The target is an amidotransferase from Sporolactobacillus, or possibly one domain of it, and the starting design is an 86-residue minibinder.

Target sequence: MHVHYFQHVSFEQPGSIVEWCQARGHLLTGTQFYKNELHSPDFDTIDLLVIMGGPMNIYEEEESPWLNMEKQWIKQAITLKKPILGICLGAQLLADSLGAKVYPGKEKEIGWFPITRTSKYEQPFQYIPKQMNVFHWHGDTFDLPENAVRIASSKACQNQAFIYEKYVIGLQFHLEVGEENIRDIIDHSRNELTQGRYIQAVPDMCGRFGLIQQNKAILFQFMDQWMNSLIIK

Starting design: MSKRRRRGRRVIIRAERVLAKDDRPLDEVVEELIEEIRRSGIEVKVLEETEEGVTIEVPGRALRRLLKILRKYAAKGLAFHPIIQQ

In silico complex, binder last:
């Protein structure tokens, strides 16, 4: 396959999606908006679009002028029925492109917290455990888009994941982050580590790096099954 | 888009190793890639070579043929960032 990613900042990289592409022989290309890589992707060649996270607010287009262009490209990909995975900020951009509101959640969620799978019958999601610990770093949330199915929730955030028309998946949490990715996020986002019920201290986050390999294994299985389910159709 | 823009357009591609999962030295992998591009008849100009990878320039019309070649190097831990404006 040809996998293309959108990256908004240097410290929110594709993570284990790179390893997945390497292990499966998928071509990986990317657009790094923060490096002024502002050319339209060739959607004729792209089989999967992956939208990474970032610290910006999706409505702050004056501070991140490329957001308007990115939103137009996301809407184009949706119209072309390209498979799209949005992670964290990427999930919020997908929800917005599908007409849902994005807004500050009641509580920030930062660190390792469980999600609960809320749907049994979406074929790729039956391989995600009913409950699992995943990495979070978000303050904003989104309404469930119209005609989307909620697939995960957490105590802090009802809408942790959704699927729209089989080919658009948004995940508010991270399955892709490795040890170095998490350390980079911490180093660049320390100002967000305030007191909160769902905010872990740095030693607690780093003490749970053993969860990374489990999350990576689930991501690989999920990605393979999702892509296979789209090819059969 | 102008009618002649595609014919004269150059594409800049930054190739880098994003995960060190390949036992082979990066400079060997890069050298093989450049040789394979040249063997395919694609004009390639090396703009920069660093410890992280290589930046090349190719004709825009060769992009689809180039992507087929680049796909062979996905298993060697390379990621590619095309920039289609000069």
């Amino acid at each position: 396959m040809h996998v293309h990613y959108f990256q908004h900042v240097s410290f929110e990289q594709p993570g284990s999606i790179v390893e997945w592409c390497q292990a499966r022989g998928h071509l990986l290309t990317g657009t790094q908006f923060y490096k002024n890589e502002l050319h339209s992707p060739d959607f004729d060649t792209i089989d999967l679009l992956v939208i990474m996270g970032g610290p910006m607010n999706i409505y702050e287009e004056e501070e991140s002028p490329w957001l308007n262009m990115e939103k137009q490209w996301i809407k184009q990909a949706i119209t072309l029925k390209k498979p799209i995975l949005g992670i964290c900020l990427g999930a919020q951009l997908l929800a917005d492109s599908l007409g849902a509101k994005v807004y500050p959640g009641k509580e920030k969620e930062i660190g390792w917290f469980p999600i609960t799978r809320t749907s049994k019958y979406e074929q790729p999601f039956q391989y995600i455990p009913k409950q699992m610990n995943v990495f979070h770093w978000h303050g904003d949330t989104f309404d469930l888009p119209e005609n989307a199915v909620r697939i995960a929730s957490s105590k802090a955030c009802q809408n942790q994941a959704f699927i729209y028309e089989k080919y658009v998946i948004g995940l508010q949490f991270h399955l892709e982050v490795g040890e170095e990715n998490i350390r980079d996020i911490i180093d660049h986002s320390r100002n967000e580590l305030t007191q909160g019920r769902y905010i872990q201290a740095v030693p607690d986050m780093c003490g749970r790096f053993g969860l990374i390999q489990q999350n990576k294994a689930i991501l690989f299985q999920f990605m393979d099954q999702w892509m296979n389910s789209l090819i059969i159709k | 888009m102008s009618k002649r823009r595609r014919r004269g357009r150059r594409v800049i591609i930054r190739a880098e190793r994003v995960l060190a999962k390949d036992d082979r030295p990066l400079d060997e992998v890069v050298e093989e890639l450049i040789e394979e591009i040249r063997r395919s008849g694609i004009e390639v100009k090396v703009l920069e070579e660093t410890e992280e990878g290589v930046t090349i320039e190719v004709p825009g019309r060769a992009l689809r043929r180039l992507l087929k070649i680049l796909r062979k190097y996905a298993a060697k831990g390379l990621a590619f960032h095309p920039i289609i404006q000069q």

The binder's fourth strand lies along a target strand, with binder F80 making backbone hydrogen bonds to target L28 and G30. Its second helix runs across target T45, L27 and G25, while a binder loop carrying V18, L19 and K21 rests against the target helix bearing V18, E19 and Q22. Binder R14 forms a salt bridge with target E37, and binder R64 does so with target D42 and D44.

All structures and binding outcomes here come from prediction, and none from measurement. Each variant is built on and compared with the incumbent, the best design up to that point.

## Variant 1: A74->K

Binder A74, on the second helix, sits against target G25. It seems from the prediction that the A74->K variant binds much less strongly than the incumbent, so the starting design stays.

The variant cannot be placed on the target with confidence, so its new contacts are unknown. Glycine has no side chain and lets a helix approach closely, and a likely explanation is that lysine is too long for a gap that suits a methyl group.

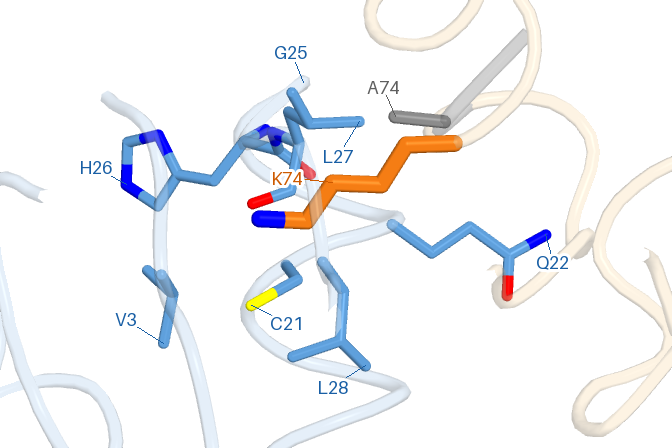
The A74->K swap is laid onto the earlier pose near target Q22, G25, H26 and L27, with the old side chain gray, the new one orange and target residues blue. Dashes in these pictures mark polar contacts in a single prediction; some don't hold up in repeat predictions, and the text doesn't count them.

## Variant 2: A74->R

The same binder alanine facing target G25 becomes arginine. Modeling suggests that, upon A74->R, the binder loses a great deal of affinity, and the swap is dropped.

Again no reliable pose emerges. Two long, positive side chains give the same result, which suggests a need for something small, although size and charge are not separated.

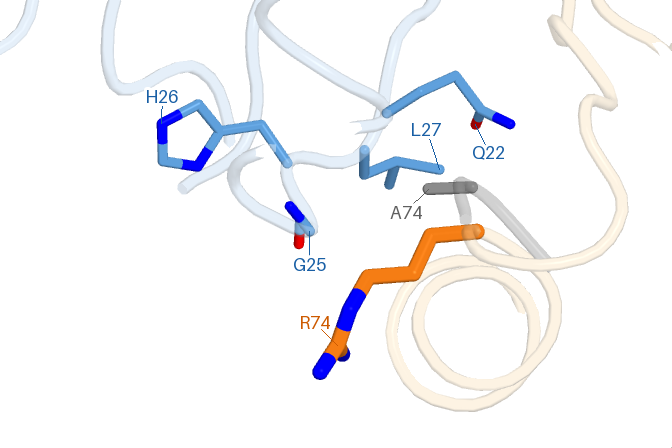
Binder swap A74->R is shown beside target Q22, G25, H26 and L27.

## Variant 3: L67->V

Binder L67, earlier on that helix, touches target L27 and T45. Against the incumbent, the L67->V variant loses on predicted affinity, and leucine stays.

Its placement is uncertain. Valine is also hydrophobic, but it is shorter and less favorable in a helix, so it may fall short of the target surface or unsettle the helix.

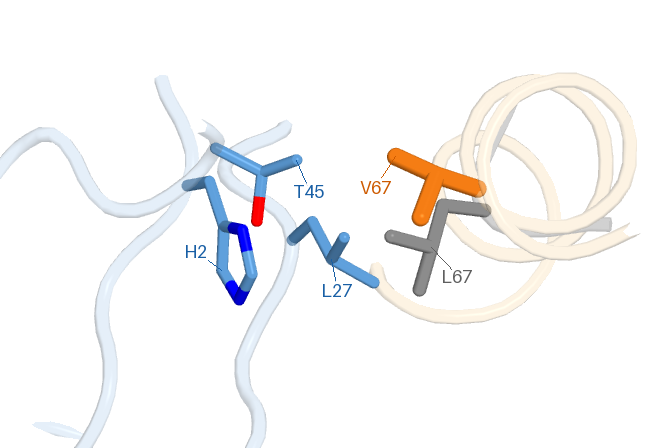
Binder swap L67->V is shown with target H2, L27 and T45.

## Variant 4: A79->L

Binder A79, on the fourth strand, only grazes target L28. Of the two, the incumbent and the A79->L variant, the better predicted binder is the incumbent.

The model finds no dependable arrangement for this complex. A light contact need not mean there is room to fill, and leucine may crowd the neighboring strand pairing.

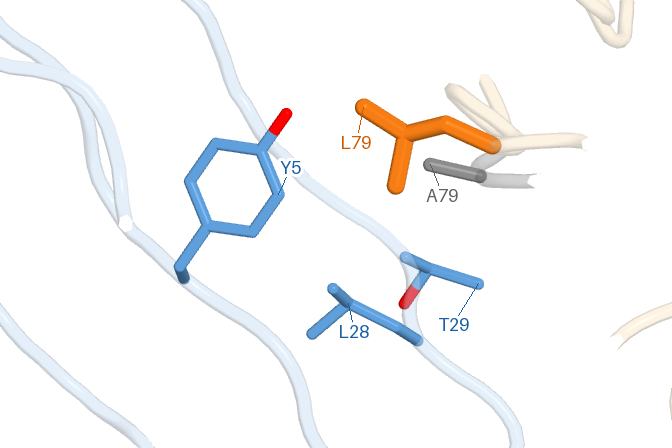
Binder swap A79->L is shown near target Y5, L28 and T29.

## Variant 5: F80->Y and H81->T

Binder F80 rests on target L27 while its backbone pairs with L28 and G30. Binder H81 hydrogen-bonds to target Y5 and lies over G30 and Q32. When F80->Y and H81->T are modeled together, the complex is strongly destabilized, and neither is kept.

No trustworthy pose is available to inspect. Tyrosine adds a hydroxyl to a hydrophobic contact, and threonine replaces a flat ring with a short, branched group. Either could be responsible.

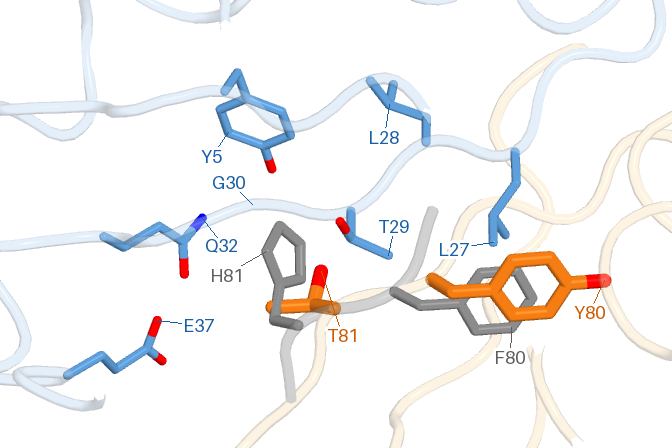
Binder swaps F80->Y and H81->T are shown with target Y5, L27, L28, G30 and Q32.

## Variant 6: H81->L

This swap changes only binder H81, the ring that meets target Y5, G30 and Q32. For H81->L, the model expects binding to fall, so histidine remains.

The pose is unresolved. Leucine can neither hydrogen-bond to Y5 nor lie flat over the strand, and this variant alone cannot say which matters.

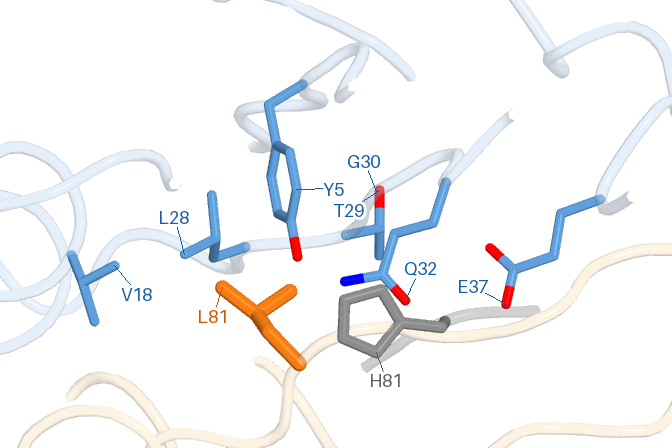
Binder swap H81->L is laid onto the earlier pose near target Y5, G30 and Q32.

## Variant 7: R14->G

Binder R14, on the first strand, hydrogen-bonds to target Q32 and pairs with E37, while also lying near the positive K35. The R14->G variant is predicted to bind less strongly than the incumbent and is set aside.

There is no firm pose from which to read contacts. Removing the side chain would relieve any repulsion from K35, but the lost polar interactions probably outweigh that. Glycine may also loosen the binder's strand.

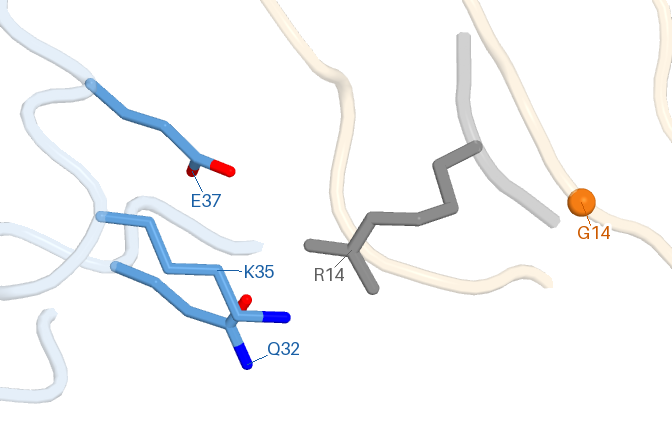
Binder swap R14->G is shown with target Q32, K35 and E37.

## Variant 8: A75->K

Binder A75, on the second helix, makes a backbone hydrogen bond to target Q22. Modeling suggests that, upon A75->K, the binder gains affinity, and this variant becomes the incumbent.

K75 keeps the hydrogen bond and adds contact with target G25. No salt bridge appears, so the benefit probably comes from extra surface covered by the longer side chain. Position 75 seems to have room that its neighbor 74 lacks.

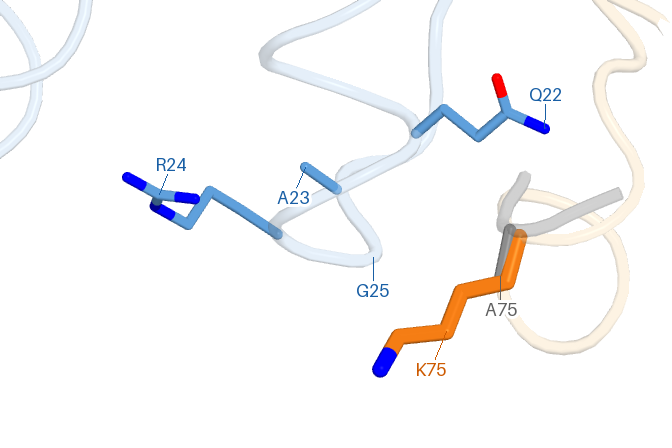
Binder swap A75->K is shown beside target Q22, A23, R24 and G25.

## Variant 9: R71->K

In the incumbent, binder R71 reaches from the second helix to target M1 and L27. The R71->K variant roughly ties with the incumbent on predicted affinity, and arginine stays.

Lysine still touches L27 but no longer M1. Both residues have a long hydrocarbon stem with a charged tip, and either stem appears adequate against this hydrophobic patch.

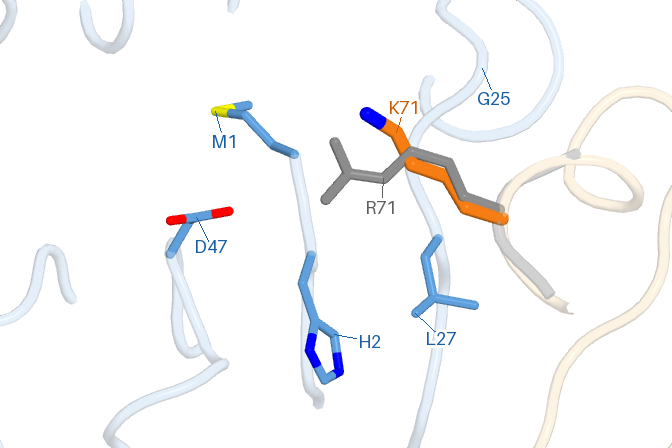
Binder swap R71->K is shown with target M1, H2, G25 and L27.

## Variant 10: H81->F

Binder H81 lies against target Y5, G30 and Q32, with a hydrogen bond to Y5. Of the two, the incumbent and the H81->F variant, the better predicted binder is the variant, by a wide margin. It takes over as the incumbent.

F81 touches the same residues without the hydrogen bond, which is therefore dispensable. Since leucine did worse than histidine, hydrophobicity alone is an unlikely explanation. The site seems to favor a flat aromatic ring that covers the glycine and meets the tyrosine. Elsewhere, binder K21 gains a salt bridge with target E19 but also comes near the like-charged target K216.

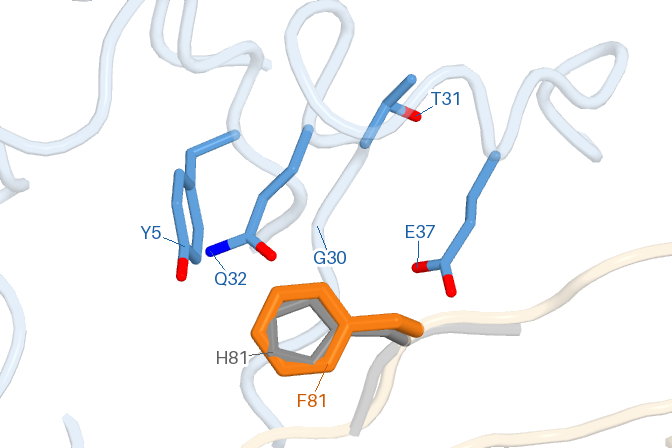
Binder swap H81->F is shown with target Y5, G30 and Q32.

## Variant 11: A79->I and F81->A

Binder A79 now rests against target L28, and binder F81 covers target Y5, G30 and Q32. When A79->I and F81->A are modeled together, the complex is severely destabilized, and the incumbent stands.

The binder has no convincing placement. Losing the ring is a plausible cause, but enlarging position 79 was unfavorable before, so both swaps may contribute.

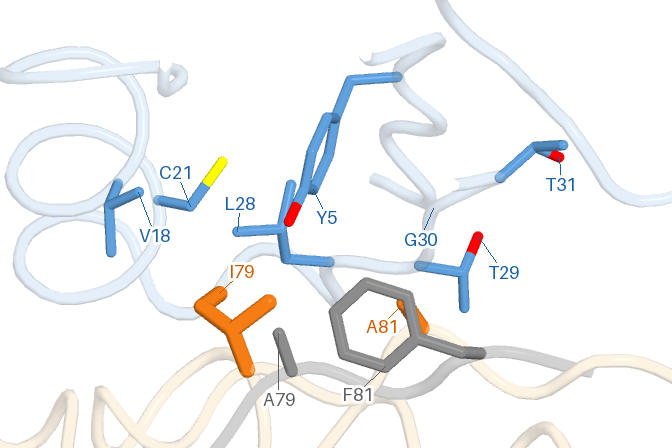
Binder swaps A79->I and F81->A are laid onto the earlier pose near target Y5, V18, L28 and G30.

## Variant 12: V18->L and R71->K

Binder V18, in a loop, touches the target's own V18, and binder R71 touches target M1 and L27. For V18->L with R71->K, the model expects binding to rise, and both swaps pass into the new incumbent.

L18 keeps its contact with the target valine, perhaps fitting it more snugly. K71 touches M1 and L27 and adds a hydrogen bond to the backbone of target G25. R71->K alone was neutral earlier, but it made no such bond in that design, so the gain cannot be assigned to either swap.

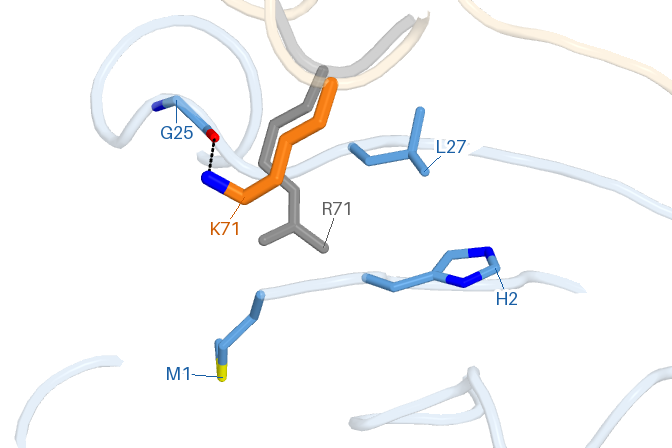
The R71->K swap of this binder variant is shown with target M1, H2, G25 and L27.

## Variant 13: K3->S

Binder K3, in a loop at the start of the chain, has no lasting contact with the target. It seems from the model that the K3->S variant binds about as strongly as the incumbent, and the swap is not carried forward.

Serine makes no stable contact either, consistent with a position outside the interface.

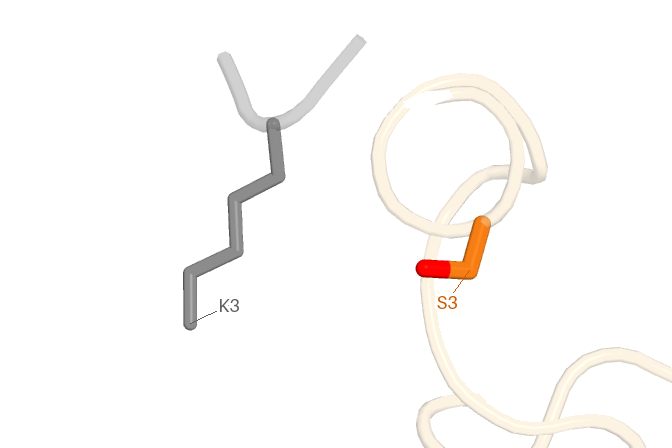
Binder swap K3->S is shown with the old binder laid onto the new pose and no target residue close enough to draw.

## Variant 14: K71->R and P82->D

Binder K71 touches target M1 and L27 and hydrogen-bonds to the G25 backbone. Binder P82, on the fourth strand, rests against target H39. Modeling suggests that, upon K71->R and P82->D, the binder loses much of its affinity, so both are discarded.

R71 keeps M1 and L27 but loses the hydrogen bond, while D82 leaves H39 and only brushes target G30. Binder R14 loses its salt bridge to target E37, and binder A74 lifts away from target G25 and H26. Arginine was tolerated at 71 before, which casts suspicion on aspartate without isolating it. Replacing a rigid proline with a negative residue near an acidic target loop could disturb the fit.

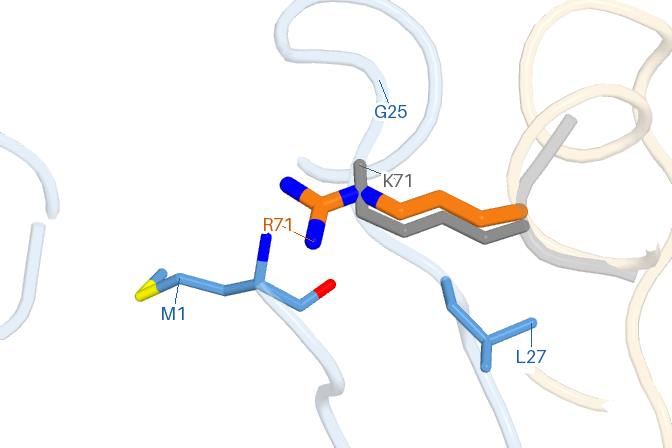
The K71->R swap of this binder variant is shown with target M1, G25 and L27.

## Variant 15: F80->Y and P82->N

Binder F80 touches target L27 and pairs with the L28 and G30 backbone, while binder P82 meets target H39. Against the incumbent, the F80->Y and P82->N variant loses heavily on predicted affinity, and neither swap is kept.

The binder shifts. Y80 now touches target V18 and L28 without the former backbone bonds, and N82 hydrogen-bonds to target Y5. Binder L67 gains contact with target H2, and binder L70 and A74 with target L27. However, binder R14 loses target Q32 and E37, and binder L19 loses target V18. The new contacts apparently cannot make up for the lost strand pairing, though which swap causes the shift is unknown.

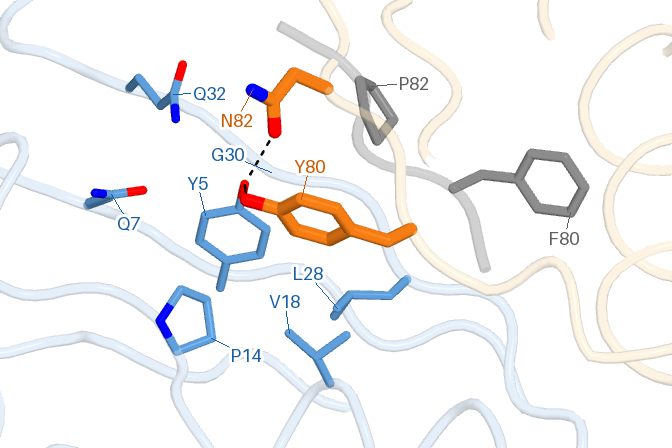
Binder swaps F80->Y and P82->N are shown with the old binder laid onto the new pose, near target Y5, V18, L28, G30 and Q32.

## The resulting design

The best design overall is variant 12, which carries V18->L, R71->K, A75->K and H81->F. It has a confidently modeled interface and is predicted to bind far better than the start.

Final design: MSKRRRRGRRVIIRAERLLAKDDRPLDEVVEELIEEIRRSGIEVKVLEETEEGVTIEVPGRALRRLLKILKKYAKKGLAFFPIIQQ

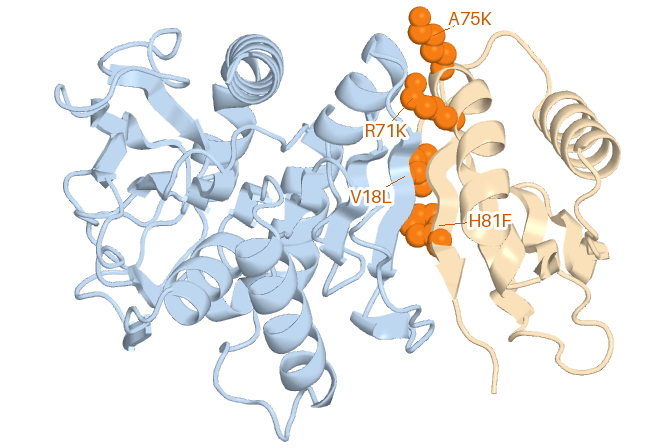
The whole final complex shows the target in pale blue, the binder in pale orange and the side chains that differ from the start as orange spheres.

## What this target wants

The predictions favor a binder strand paired with target L28 and G30, carrying an aromatic ring at position 81 over target Y5, G30 and Q32. Phenylalanine there gives the largest modeled gain from a single swap. Alongside it they favor a small A79, F80 against target L27 and P82 against target H39, although 80 and 82 were only changed in combinations.

On the second helix, they favor leucine at 67 for target L27 and T45, alanine at 74 against target G25, and lysine at 75. Position 71 accepts lysine or arginine, with lysine able to reach the G25 backbone. At the margins, they favor keeping R14 for target Q32 and E37. The best design also uses hydrophobic L18 and L19 against target V18, and R64 against target D42 and D44, though none of these was tested alone.

The predictions argue against long positive residues at 74, bulk at 79, valine at 67, glycine at 14 and non-aromatic residues at 81. They also give reason to be wary of tyrosine at 80, polar replacements for P82 and any change that pulls the paired strands apart.